Researcher: The target is an Rv3235 family protein from Micromonosporaceae, possibly a single domain of it: GASARPRRPAPQAGEPPAPPPHPAAQRFVGMCVEILNGYRPAAHLRQVTHPKHCAAVTDQLTRRTVRVRMSPSHAARQGSLVRVRRMLVSEPLPGVAELVAVLEQGTTAWAMAVRLERQTRPAPGTSTWLCTLVQVV

The starting binder is a nanobody, numbered sequentially along its chain rather than by an antibody scheme: QVQLQESGGGLVQPGGSLRLSCAASGFTISKYYLRWYRQAPGEEREFVAFISSFDGYTNYADSVKGRFTISRDNGKNTLYLQMNSLKPEDTAVYFCVADGFFGPDSWGQGTQVTVSS

A model of the two together, with the target as the first chain:
């Protein structure tokens, strides 16, 4: 790339296979569901989200009114916990994963698109894959 | 297929302690969101405690915070609730609940805890 941050180059011959993104995708989406159901504070997204993107990711996750105001006793009474209906994960470029999660709450369903990027030199104790984008549709 | 069996309930004096166990069969608890609920006579079920399947993060109802501790032993496939400083208002049937990533909730049969002076 010329003046912008270069995109990941094409894989060189002999480069080891990238770790699969599926466990990281399940962890990220699972954490989102815990947040939406009120079991976990949204600030914990910092554990799985690139620091430059945390504010935008949090804003997108909580953008819709489908977020449940959780007292767990209130949620049990209403039967309205957020659940994952399905999730599709792909890796269109090495180290770049794209996923779509279909979420549901009662009779309402919506989609959440997520991009995860593999960190080449992850800090100790952090995820190899970090979220860089969420778009709620 | 998925089964949860609670045990460890009983009669205890105020200020006492009990440890509830929830043995799971038909699934591996490390892959499930695990919770404790309770229900006193004539009341609705009430959330007690939560433990995350992903990193072990815990959260508690305000009424039990600092007194109860949720934990799990993946090797024994068992969820626990350590209840300290018990009060008469903790008297209830206690249920463990498992919620899979793509599945419905599974509930145990419940175990009675009675705290009486």

Where do they meet?

Modeller: The target site spans helical residues, including Q26, R27, G30, E34 and H44, a loop carrying Y39, R40 and P41, and a strand from R83 to M87. The nanobody's CDR1 and CDR2 face the helices and loop, while CDR3 reaches the strand. All structures and binding effects here are inferred by computation, not observed. Each step makes replacements in the nanobody and is compared with the reference, the best design so far.

Researcher: What does Y57I do in CDR2?

Modeller: It is predicted to weaken binding greatly, so the starting design remains the reference. The tyrosine lies against target R40, P41 and H44, and with isoleucine no reliable pose emerges. A flat ring probably covers those side chains in a way that a short, branched group cannot.

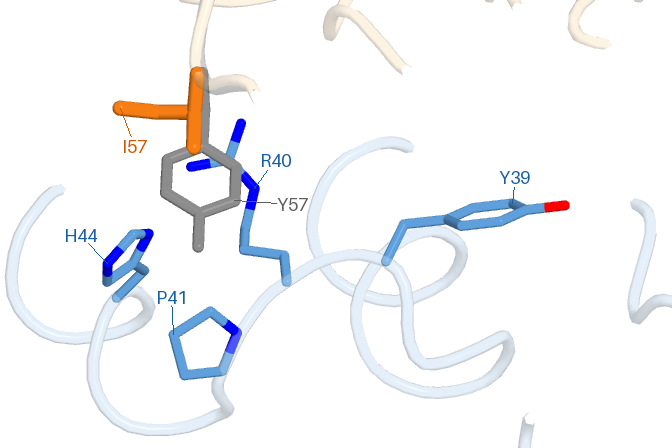
Y57I laid onto the reference pose near target Y39, R40, P41 and H44, with the old side chain gray, the new one orange and target residues blue. These views use one predicted model apiece and draw its polar contacts as dashes; the description keeps to bonds found in a majority of the models.

Researcher: And S53N, in the same loop?

Modeller: That is predicted to strengthen binding, and it enters the reference. Serine and asparagine both merely graze target E34, so the contacts don't explain the gain.

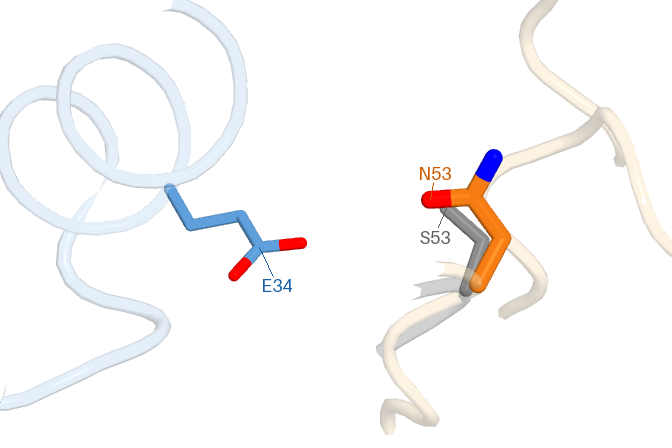
S53N beside target E34.

Researcher: How about Y33W/F54Y/F102W, one replacement in each CDR?

Modeller: Together they are predicted to strengthen binding, and all are carried forward. Binder Y33 rests only on target E34, whereas W33 hydrogen-bonds to it and also covers G30 and V33. Binder Y54 stays against target R27 and G30, without the phenylalanine's Q26 contact or backbone hydrogen bond to R27. W102 covers the same target stretch as F102, V84 to M87, and binder N59 now meets target Y39. Tryptophan's broad ring plausibly suits the exposed helix surface at glycine, but no single replacement can take the credit.

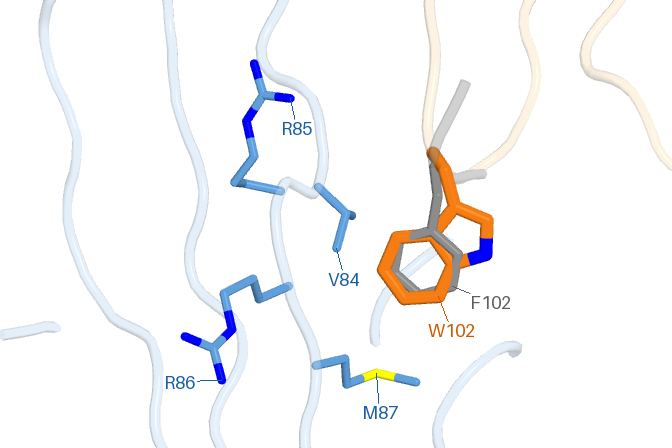
F102W against target V84, R85, R86 and M87.

Researcher: What happens with Y54D?

Modeller: Binding is predicted to weaken sharply, and the reference keeps Y54. Its ring sits on target R27 and G30, while the aspartate variant has no dependable pose. Aspartate might seem a partner for R27, but it offers little packing surface and brings negative charge toward target E34, either of which could hurt.

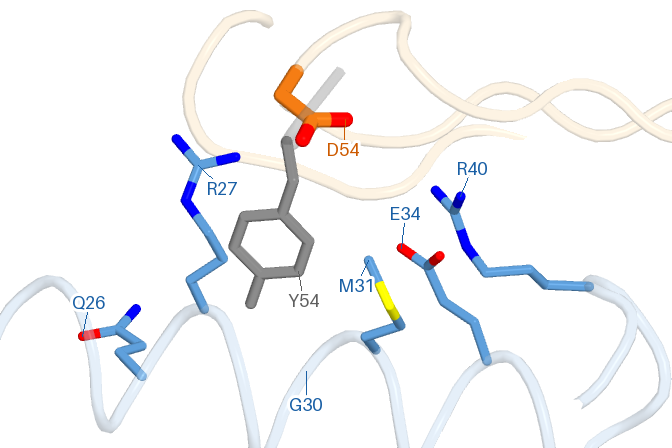
Y54D laid onto the reference pose, with target Q26, R27, G30, M31, E34 and R40.

Researcher: Suppose CDR2 takes F50L/D55Y/Y57S.

Modeller: The set is predicted to weaken binding severely and is dropped. In the reference, binder F50 presses on target E34 and Y39, binder D55 forms a salt bridge with target R40, and binder Y57 covers the R40 patch. Two rings and a charge go at once, and no credible pose remains, so the blame can't be divided.

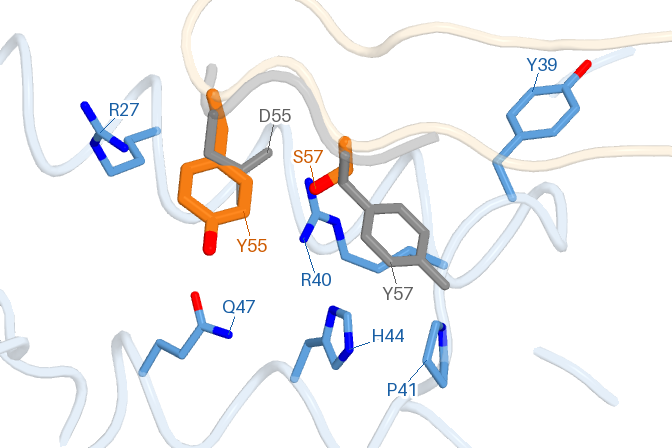
D55Y and Y57S laid onto the reference pose, with target R27, Y39, R40, P41, H44 and Q47.

Researcher: What about D55Y/Y57K/D99H?

Modeller: This combination is predicted to weaken binding greatly and is not kept. It removes the acids that pair with target arginines, binder D55 with R40 and CDR3's D99 with R83, and swaps the ring beside R40 for a positive lysine. Those changes seem ill suited to an arginine-rich surface, though without a trustworthy pose that is only an inference.

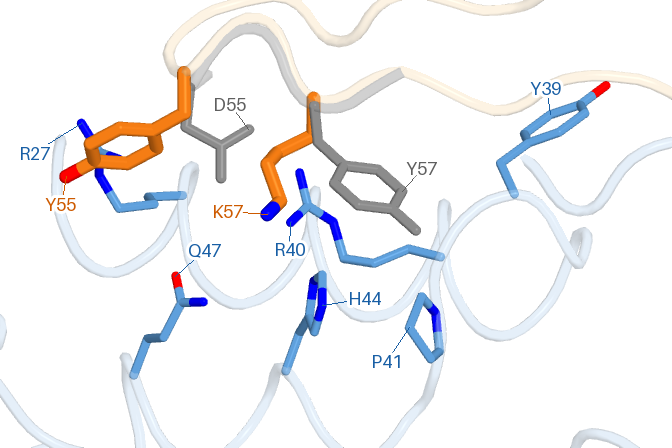
Y57K and D55Y laid onto the reference pose, with target R27, Y39, R40, P41, H44 and Q47.

Researcher: What does D99R do by itself?

Modeller: It is predicted to leave binding about the same, and the reference stands. The salt bridge to target R83 gives way to an arginine that leans on target L81, close to R83's like charge. The pose shifts, and binder D105 loses its own bridge to R83. These pairings appear dispensable, perhaps because the new packing compensates.

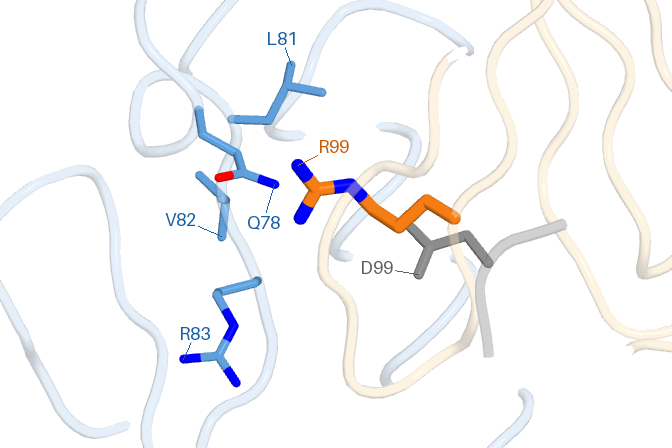
D99R among target Q78, L81, V82 and R83.

Researcher: And D105Y, also in CDR3?

Modeller: Predicted binding is essentially unchanged, so D105 stays. Tyrosine rests against target R83 in place of the salt bridge. Arginine can accept either a carboxylate or a ring as a neighbour, which may make this an even trade.

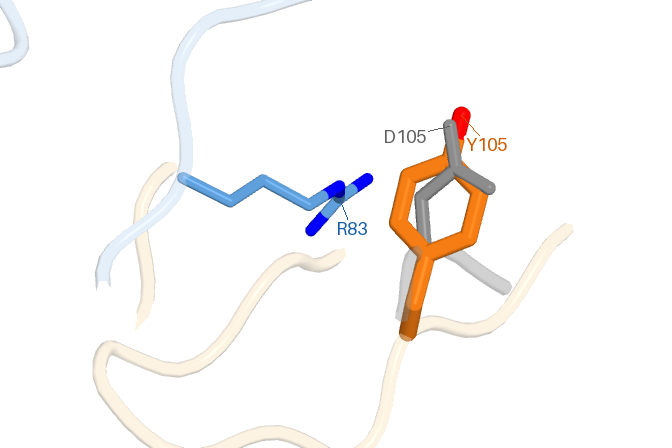
D105Y beside target R83.

Researcher: Back in CDR2, how does S52N fare?

Modeller: It is predicted to weaken binding substantially, and serine is retained. Binder S52 hydrogen-bonds to both target E34 and R40, while asparagine keeps the E34 bond and presses against that residue. The pose moves: binder Y54 picks up hydrogen bonds to E34 and R40, but W33 loses its bond to E34 and W102 leaves target R86. The larger side chain seems to disturb the fit well beyond its own position.

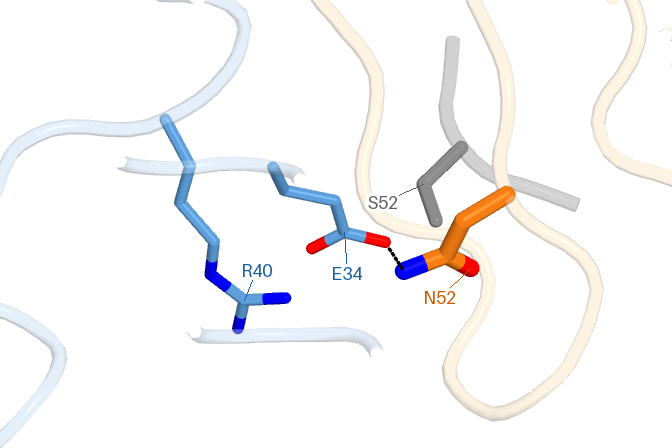
S52N with target E34 and R40.

Researcher: And S52T?

Modeller: Threonine is also predicted to weaken binding greatly, leaving the reference as it is. It keeps a hydroxyl, yet yields no convincing pose. Taken with asparagine, this suggests that the spot by target E34 and R40 has little room for anything beyond serine, even a methyl group.

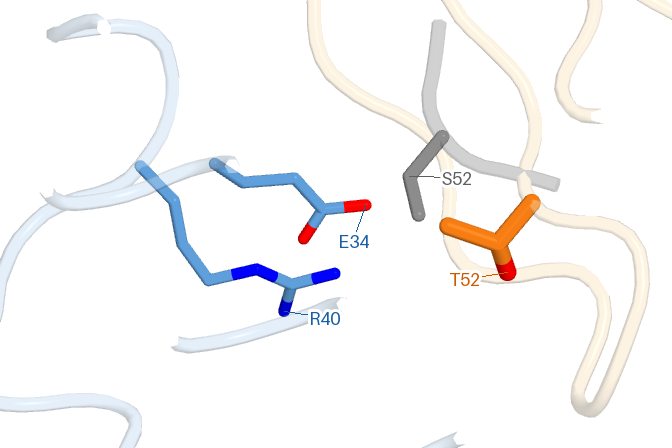
S52T with target E34 and R40.

Researcher: What comes of N53R?

Modeller: It is predicted to strengthen binding, and R53 joins the reference. Asparagine skims target E34, and arginine only skims Q26 and E34. Binder Y54 gains a hydrogen bond to the backbone of target Q26, while binder F101 loses touch with target V29 and M87. That bond or a long-range attraction to E34 may help, but the contacts leave the cause uncertain.

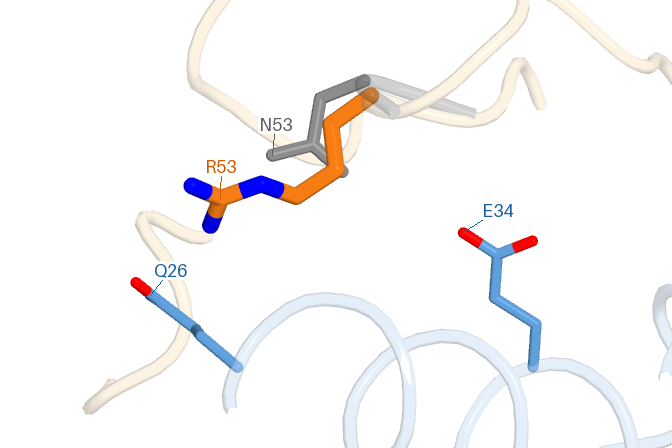
N53R near target Q26 and E34.

Researcher: Now consider R53Y/D55E/Y57D.

Modeller: These are predicted to weaken binding heavily, and none is adopted. No reliable pose is found. Glutamate preserves the charge that binder D55 offers target R40, though with a longer reach, and the lightly engaged R53 is gone. Losing the ring at binder position 57 is a likely contributor, given Y57I, but it is not isolated here.

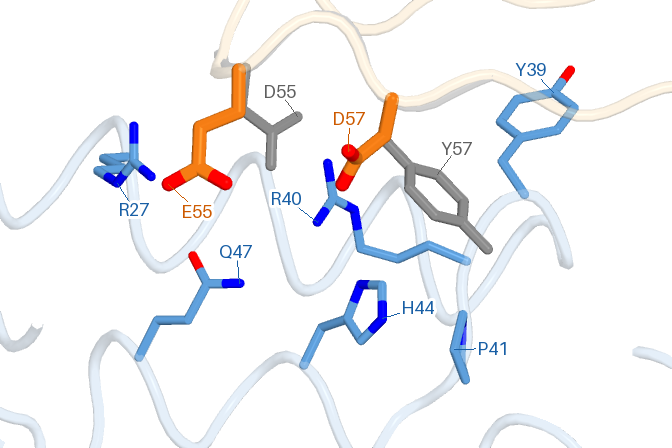
Y57D and D55E laid onto the reference pose, with target R27, Y39, R40, P41, H44 and Q47.

Researcher: What does Y54D do with R53 next to it?

Modeller: It is again predicted to weaken binding, plainly but less drastically, so Y54 stays. This time there is a pose to read. The hydrogen bond to target Q26 and the packing on R27, G30 and E34 vanish, leaving aspartate near E34's negative charge. Binder F101 regains target V29, which apparently doesn't offset the lost ring and likely repulsion.

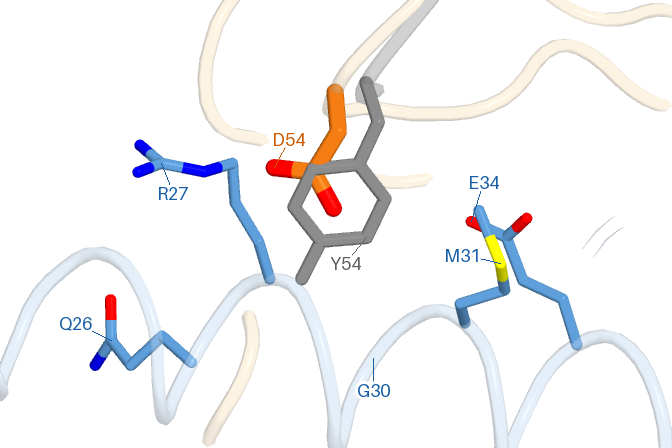
Y54D with target Q26, R27, G30, M31 and E34.

Researcher: How does R35H/Y54I/D105A compare?

Modeller: It is predicted to weaken binding by a wide margin and is set aside. In CDR1, R35 lies near the like charge of target R83, whereas histidine packs against target Y39. Binder I54 still touches target R27 and G30 but misses E34 and the Q26 hydrogen bond, and A105 gives up the R83 bridge with no lasting contact in return. The pose shifts, and binder N59 comes off target Y39. Any of these replacements could contribute.

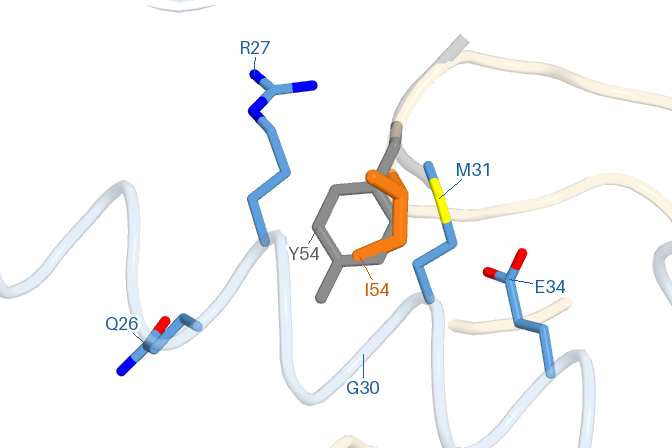
Y54I with target Q26, R27, G30, M31 and E34.

Researcher: What about Y57F?

Modeller: It is predicted to make little difference to binding, and the reference keeps tyrosine. Phenylalanine covers the same target R40, P41 and H44. Set beside the isoleucine result, this suggests that the ring matters and the hydroxyl is optional.

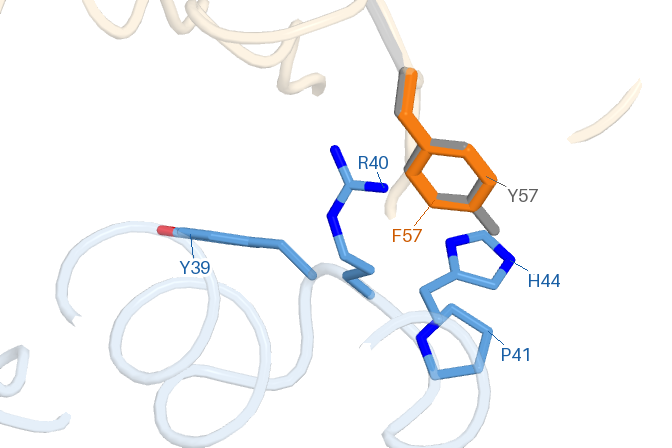
Y57F against target Y39, R40, P41 and H44.

Researcher: And Y54S/Y57R/D99S?

Modeller: That set is predicted to weaken binding greatly and is not carried forward. The nanobody adopts a different pose, where neither S54 nor R57 holds a steady target contact. Binder S99 brushes target R40 and H44 instead of pairing with R83. Removing the rings that cover the target's helix and R40 patch plausibly unseats CDR2, though the effects are mixed together.

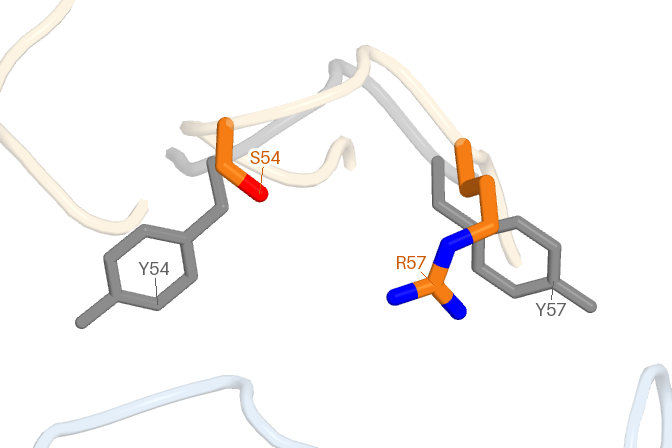
Y54S and Y57R, with the reference binder laid onto the new pose and no target residue near enough to draw.

Researcher: What does R35M do in CDR1?

Modeller: It is predicted to weaken binding, so arginine stays. Methionine removes the like charge near target R83 and packs on target Y39, and binder F101 recovers target V29 and M87. All of that looks favorable, so the contacts don't account for the loss.

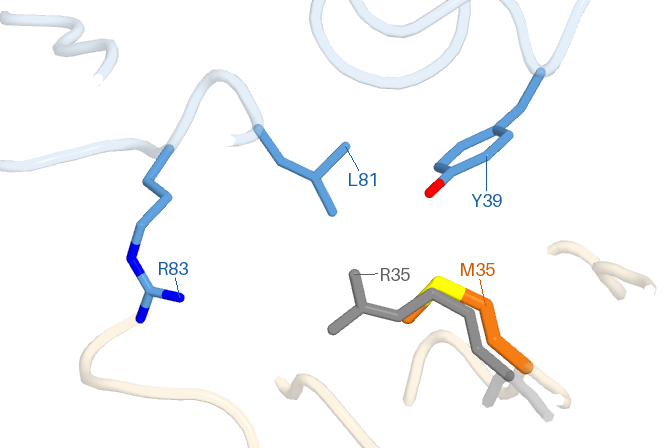
R35M with target Y39, L81 and R83.

Researcher: Which design comes out best overall?

Modeller: The one carrying Y33W/S53R/F54Y/F102W, which has a confidently modelled interface and is predicted to bind much more strongly than the start: QVQLQESGGGLVQPGGSLRLSCAASGFTISKYWLRWYRQAPGEEREFVAFISRYDGYTNYADSVKGRFTISRDNGKNTLYLQMNSLKPEDTAVYFCVADGFWGPDSWGQGTQVTVSS

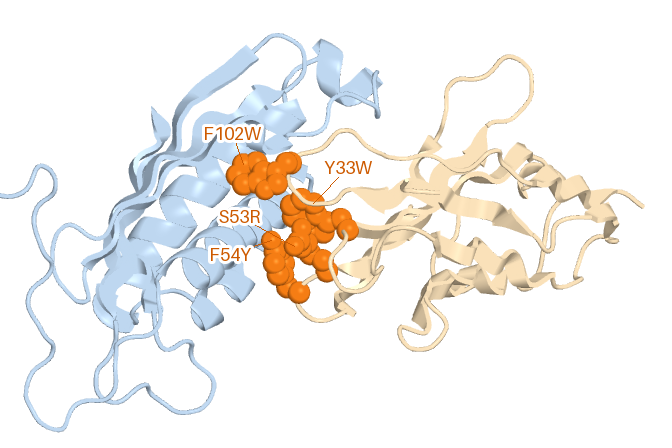
The whole final complex, with the target pale blue, the binder pale orange and the side chains that differ from the start as orange spheres.

Researcher: So what does this target want from a binder?

Modeller: The predictions favor aromatic surfaces around a precisely placed polar centre. Binder position 57 wants tyrosine or phenylalanine over target R40, P41 and H44. Position 54 favors a ring on target R27 and G30, and position 52 a small serine linking target E34 and R40. Arginine is preferred at binder 53 and, over methionine, at 35, for reasons the contacts don't settle.

The best model also sets binder W33 on the helix, F47, F50 and N59 on target Y39, D55 against target R40, and F101 and W102 around target V84, although none of these is tested alone. Binder positions 99 and 105, near target R83, look more tolerant. The predictions argue against enlarging binder S52, putting an acid at 54, or giving up the ring at 57.